The binding site on this bacterial phosphodiesterase poses a problem of mixed chemistry. Its loops set acidic side chains among prolines and glycines, while its helices present methionine, alanine and tyrosine alongside charged residues. A binder must therefore cover nonpolar surface while keeping the nearby charges paired or exposed to water.

Target sequence: MNPIDALARLFAEEGTRDYFGEPVSQAAHMLQAAALAARDGAPEPLVAAALLHDIGHFHGLHTGADLMRGTDNRHGDTGADWLARWFGAAVCEPVRLHVDAKRYLCAVEPGYHDRLSEASKYTLSVQGGPMGAGEAAAFAKAPYAADAVRLRRWDEAAKDPEADVPPFERYRPMLQRQLRHGGQ

Starting minibinder, 69 residues: LTPKQKKLMALLEVNAATNAEFRKIRAILKKRLAEEGTEENREALERLQKSRREYYAGFQASFKAIVDE

Folding the sequences together gives this model.
Amino acid sequence: MNPIDALARLFAEEGTRDYFGEPVSQAAHMLQAAALAARDGAPEPLVAAALLHDIGHFHGLHTGADLMRGTDNRHGDTGADWLARWFGAAVCEPVRLHVDAKRYLCAVEPGYHDRLSEASKYTLSVQGGPMGAGEAAAFAKAPYAADAVRLRRWDEAAKDPEADVPPFERYRPMLQRQLRHGGQ
Amino acid sequence: LTPKQKKLMALLEVNAATNAEFRKIRAILKKRLAEEGTEENREALERLQKSRREYYAGFQASFKAIVDE
Repeated sequence: MNPIDALARLFAEEGTRDYFGEPVSQAAHMLQAAALAARDGAPEPLVAAALLHDIGHFHGLHTGADLMRGTDNRHGDTGADWLARWFGAAVCEPVRLHVDAKRYLCAVEPGYHDRLSEASKYTLSVQGGPMGAGEAAAFAKAPYAADAVRLRRWDEAAKDPEADVPPFERYRPMLQRQLRHGGQ
Repeated sequence: LTPKQKKLMALLEVNAATNAEFRKIRAILKKRLAEEGTEENREALERLQKSRREYYAGFQASFKAIVDE
């Protein structure tokens, strides 16, 4: 199956479920994150990362329900590993790092924790909590850390039940361009 | 599940049903507004949006209260 067709199916089927603790569906959340990235003029790989950042909730044993039960579902790693079959690091690594980017921002940006939704505060606690100083310093030096921080800000903002955003199919040409050559 | 986790799951279940009702009503009101752009139809959609924001604020407070137990 074409990987973009597989993604389209996931958005249409599993994506209709509520994004736990938030006023939007999973698909609406990811579509809003992509729209925010595009509005900010992000390069196409980062727009794709925003669009796809939560697909790990669709395939893993670690769902949003698992986070509410106190199990870290590691959806960033699960999503990035699936995407790495077809997409390059500029797409995959911001996705992998976006959970740690929340932990990083809580450690280094005054007020960031207080601005999180209550669901995001709760999931932060099961995902490892705010980073320590040494961990934050190491994170800041990682390749794609800056992109992951940008992605995390869109992720937190993408919770507007009234936003009108482009549908998944408007991103298909972009996703086609992001496929690694020799892939599909 | 712990008692706290059971309370959170119950709250999330009610929230999902409530959001589904908001989406149904929004779809109706958006269709009416697209068919007839009256002030009445615009105001009805705005009232729904306000109610939804108020609901979400209350939901956030309930979520926090359970977590803080």

All structures and binding changes described here are computed predictions, and none has been checked by experiment. In the starting design, helix 1 runs from target R69 to target D164, and helix 2 returns from target E162 to target Y122. Residues belong to the binder unless assigned to the target. Each round starts from the best design so far and is compared with it, and substitutions carry forward only where stated.

In round 1, F63L/K64L makes the modelled interaction much weaker. On helix 2, F63 lies against target M68, E118, A119 and Y122, and K64 also meets target E118. The variant cannot be placed reliably on the target. Losing the broad aromatic ring is a plausible cause, although the effects of the two substitutions are not separated.

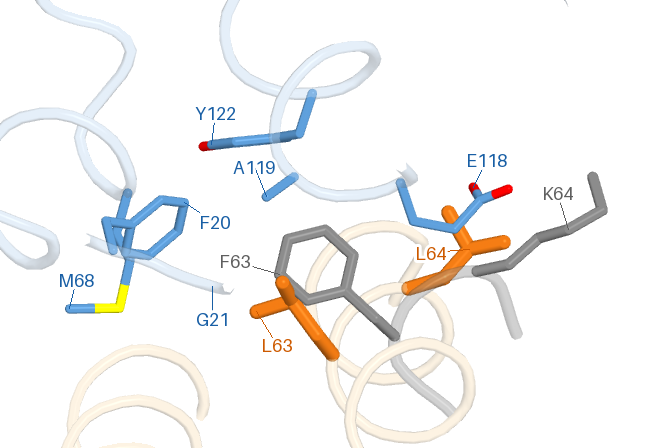
F63L/K64L near target M68, E118, A119 and Y122, with old side chains in gray, new ones in orange and target residues in blue. Here and below, any dashes link polar atoms that lie close in one sampled model; the description keeps to bonds found in a majority of the models.

Round 2, E36N/V67A, leaves predicted binding about the same. Loop position 36 has no lasting target contact with either side chain. On helix 2, V67 rests on target Y122, whereas alanine only grazes it, suggesting that this contact contributes little.

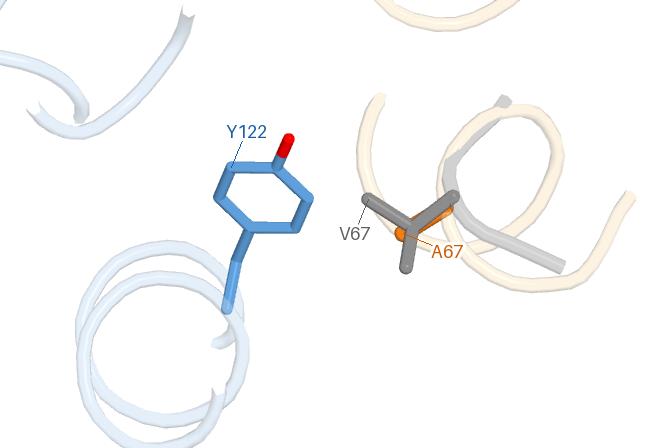
V67A beside target Y122.

In round 3, L12Y/N19H is predicted to destabilize the complex greatly. On helix 1, L12 sits against target F20 and M68, and N19 against target P23. No dependable binding geometry emerges for the variant. The larger, hydroxyl-bearing tyrosine may fit the nonpolar patch poorly, but the histidine could also be responsible.

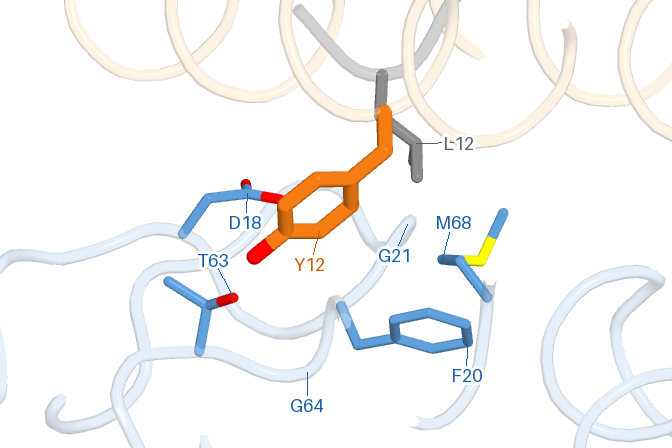
L12Y with target D18, F20, G21 and M68.

With Q49N/Y56I in round 4, the modelled interaction gets stronger, and both helix 2 substitutions carry forward. N49 stays against target E162 without the hydrogen bond that glutamine makes. I56 gives up tyrosine's hydrogen bond to target E22, keeps contact with target P23 and adds target P161. Meanwhile, R53 replaces R26 and R52 as the salt-bridge partner of target E162. An aliphatic side chain may suit the nonpolar proline rings, but the gain belongs to the pair.

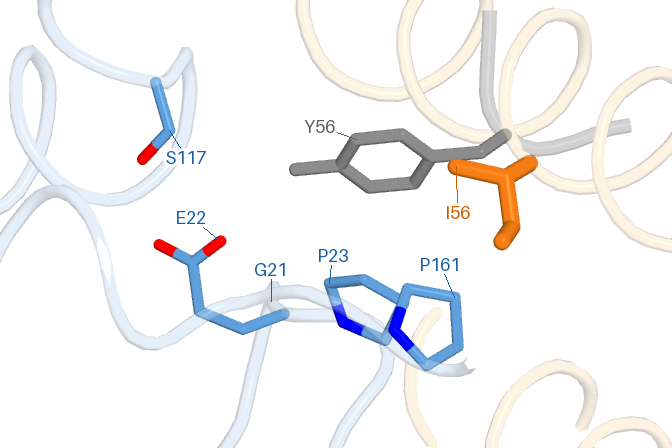
Y56I among target E22, P23 and P161.

Q5V, in round 5, has little effect on predicted stability. Valine loses the hydrogen bond from this helix 1 position to the backbone of target R69 but still touches that residue, so the bond appears dispensable.

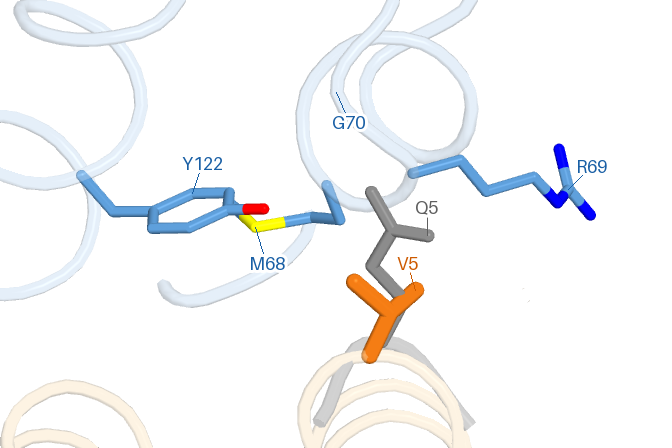
Q5V near target M68, R69 and G70.

Round 6 introduces L12P, and the modelled interaction gets far weaker. Leucine's contact with the nonpolar patch around target M68 gives way to a complex with no reliable arrangement. Proline lacks a backbone amide hydrogen and offers less nonpolar reach, so it probably distorts helix 1 as well as shrinking the contact.

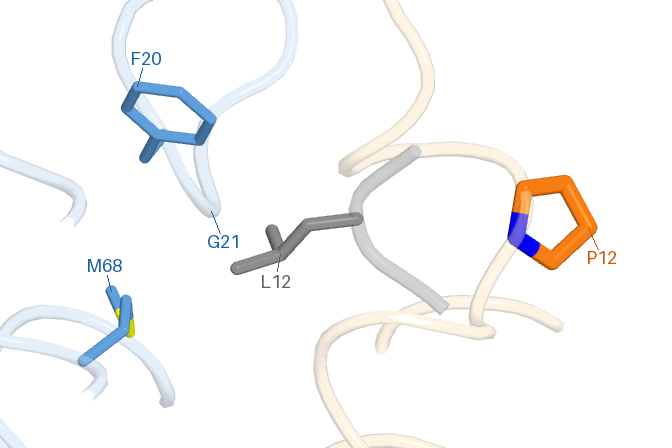
L12P overlaid on the earlier design's pose, with target F20, G21 and M68.

In round 7, N15D/N49Q leaves the modelled interaction essentially unchanged. Position 15, on helix 1, only skims the target with either side chain. Q49 regains its hydrogen bond to target E162, whose salt bridge passes from R53 back to R26. This carboxylate seems to accept alternative sets of partners.

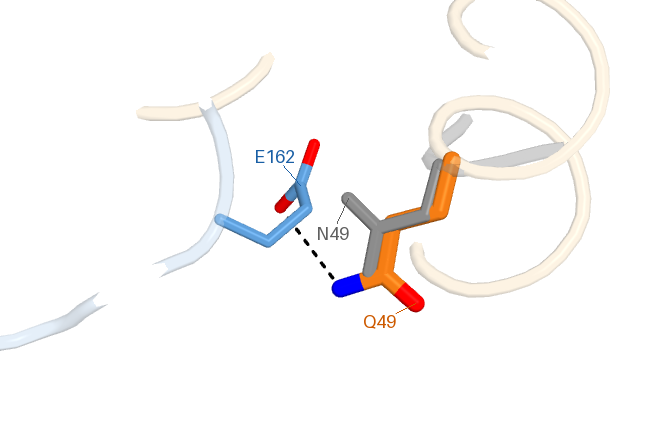
N49Q beside target E162.

Round 8 combines Q5E/N49Q, with no appreciable change in predicted binding. E5 loses steady contact with target R69 despite their opposite charges, and Q49 and R26 again engage target E162 in place of R53. The tolerance of Q49 in both rounds hints that Y56I matters more in round 4, though neither is a clean test.

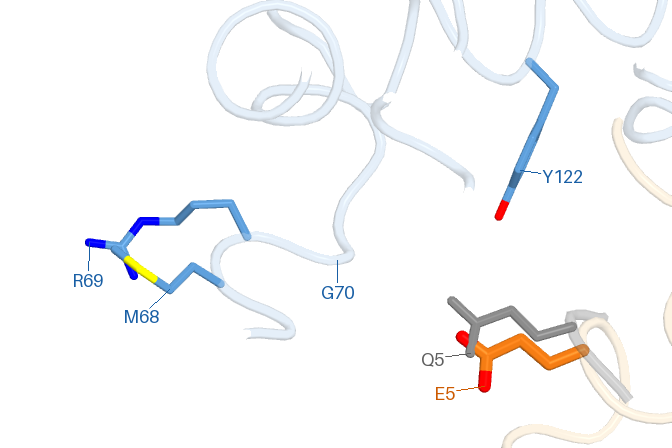
Q5E near target M68, R69 and G70.

In round 9, L8I is predicted to be neutral. Both isomers lie against target Y122 from helix 1, so this nonpolar contact apparently tolerates a shift in branching.

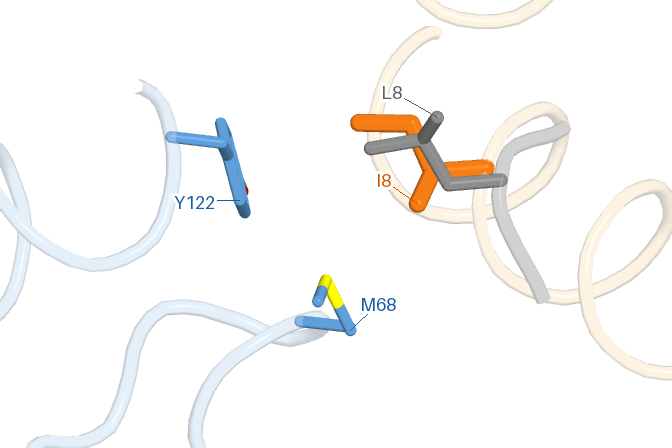
L8I with target M68 and Y122.

The modelled interaction holds steady with I56M in round 10. Methionine keeps the contact with target P23 but not target P161, while A16 and N19 settle against target D18 and P23, respectively. Touching both prolines thus seems unnecessary for a nonpolar residue here.

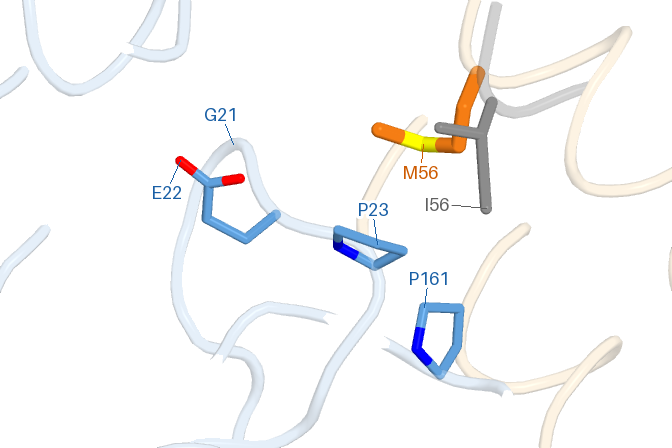
I56M near target P23 and P161.

Round 11, L1M, makes little difference to predicted stability. Either side chain rests on target R69 from the binder's N-terminal loop, consistent with an undemanding edge position.

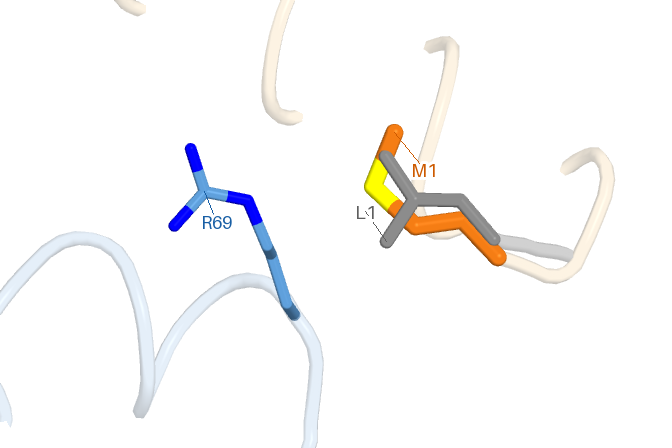
L1M beside target R69.

In round 12, F63M/V67I gives a modelled interaction of similar strength. M63 retains target E118 and A119 but loses target M68 and Y122, while I67 touches target E118 as well as target Y122. A ring at position 63 is therefore not essential in this combination. Flexible methionine may fit where leucine does not, or I67 may compensate, and K64L could also account for round 1.

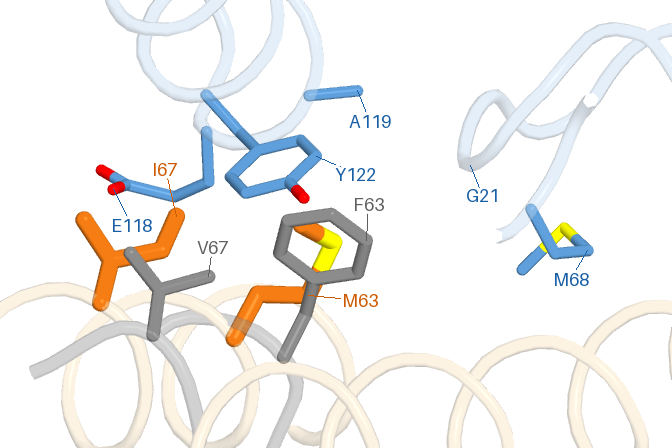
F63M/V67I with target M68, E118, A119 and Y122.

R53G, in round 13, is predicted to destabilize the complex severely. Arginine forms a salt bridge with target E162, whereas glycine makes no sustained contact. The cost probably reflects the lost charge pair, glycine's tendency to loosen helix 2, or both.

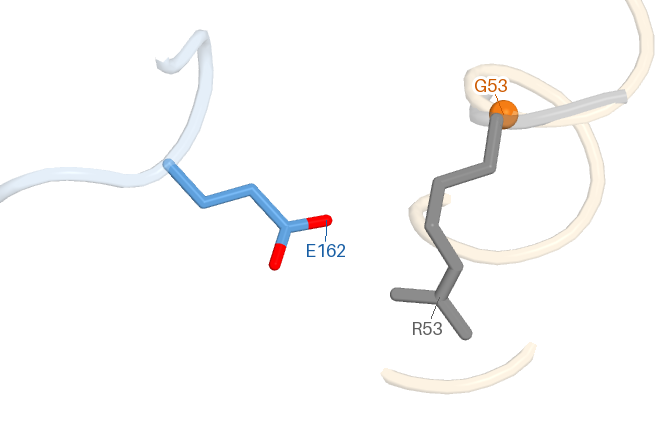
R53G beside target E162.

In round 14, L1I/V67W weakens the modelled interaction sharply. I1 still meets target R69. W67 keeps target Y122 and extends to target S125, but L8 loses its contact with target Y122, and the hydrogen bond from Q5 moves from the backbone of target R69 to that of target M68. Since alanine and isoleucine are tolerated at position 67, crowding by tryptophan is plausible, although L1I cannot be excluded.

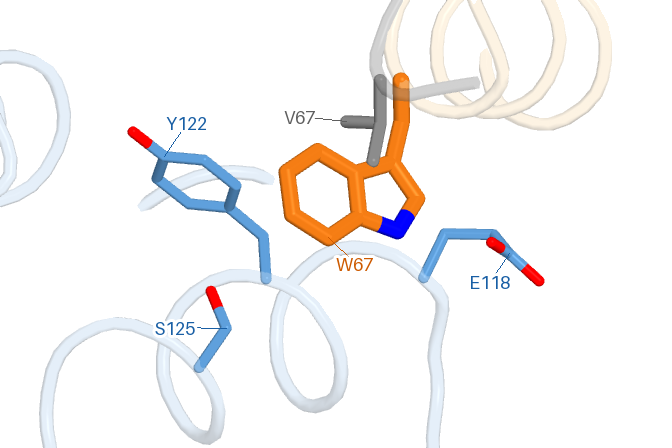
V67W with target E118, Y122 and S125.

Round 15, Q60N, is predicted to stabilize the complex, and the substitution is kept. On helix 2, glutamine only brushes target G21 and E118, and the shorter asparagine brushes just the latter. These faint contacts do not explain the gain.

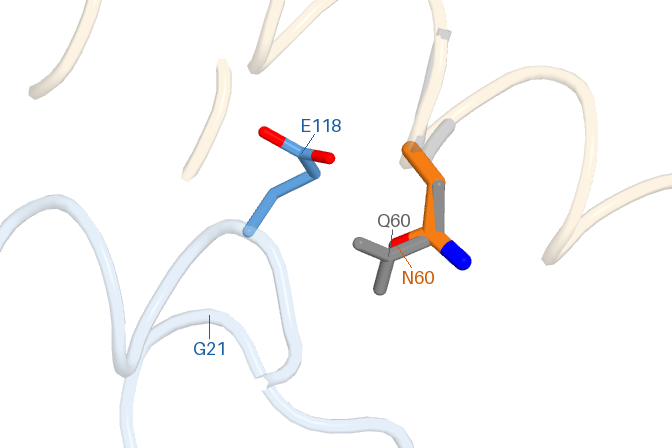
Q60N near target G21 and E118.

With M9I/R52E in round 16, predicted binding stays about level. Position 9, on helix 1, remains in marginal contact with target M68 and R69. On helix 2, E52 still meets target P161 but loses arginine's hydrogen bond to the backbone of target P23 and brings a negative charge near target E162. New contacts elsewhere, including A16 with target D18 and R23 with target S25, may offset the repulsion.

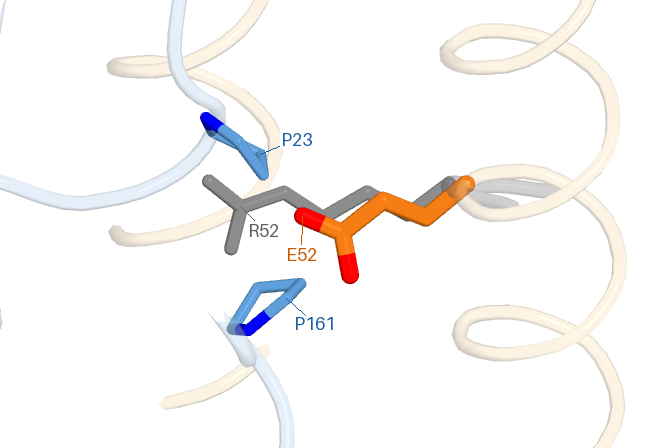
R52E with target P23 and P161.

In round 17, R52H makes the modelled interaction stronger and is retained. Histidine stays against target P161, and R23 takes over hydrogen bonding to the backbone of target P23. A16 and N19 come to rest on target D18 and P23, while N19 and R26 lose hydrogen bonds to target D18 and the target E162 backbone. A compact, mostly neutral ring may permit this rearrangement without the repulsion that glutamate brings.

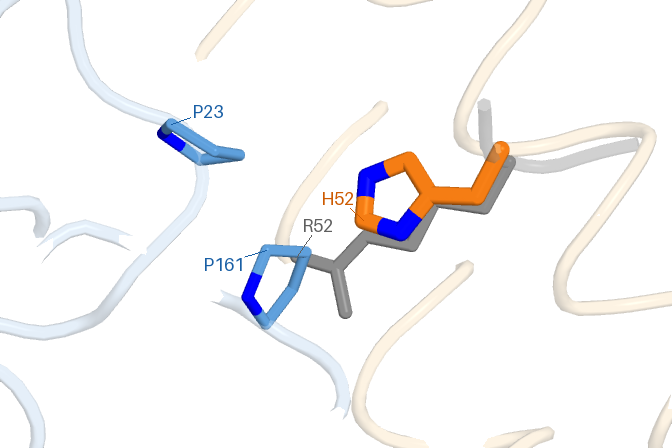
R52H with target P23 and P161.

The best design overall carries Q49N/R52H/Y56I/Q60N and is predicted to bind far more strongly than the start.

Its sequence: LTPKQKKLMALLEVNAATNAEFRKIRAILKKRLAEEGTEENREALERLNKSHREYIAGFNASFKAIVDE

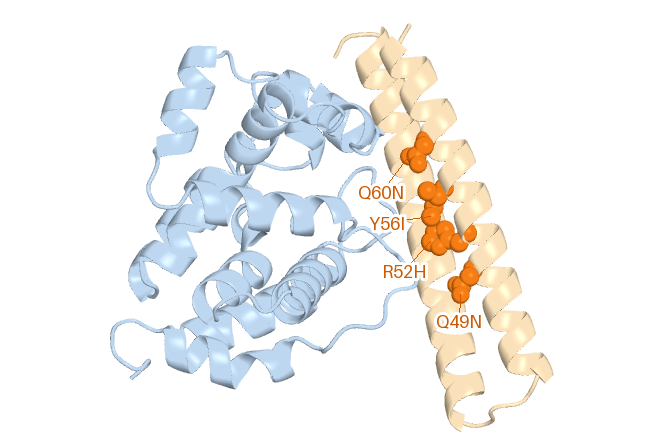
The whole final complex, with the target in pale blue, the binder in pale orange and the side chains that differ from the start as orange spheres.

The predictions favor a binder that pairs the acidic loops with basic side chains and covers the nonpolar surface without crowding it. R53 pairs with target E162, and R23 and K30, neither of which is varied, pair with target D18 and D164. The nonpolar contact around target M68 and Y122 is served by leucine at position 12, an aliphatic residue at 8, and phenylalanine at 63, or methionine together with I67. Near the target prolines, the models favor histidine at 52 and isoleucine or methionine at 56. Asparagine is preferred to glutamine at 60, while either amide appears acceptable at 49, and positions 1 and 5 allow some variation. The models argue against proline at 12 and glycine at 53 and, on the less direct evidence of paired substitutions, against bulky aromatics at 12 or 67 and leucines at both 63 and 64.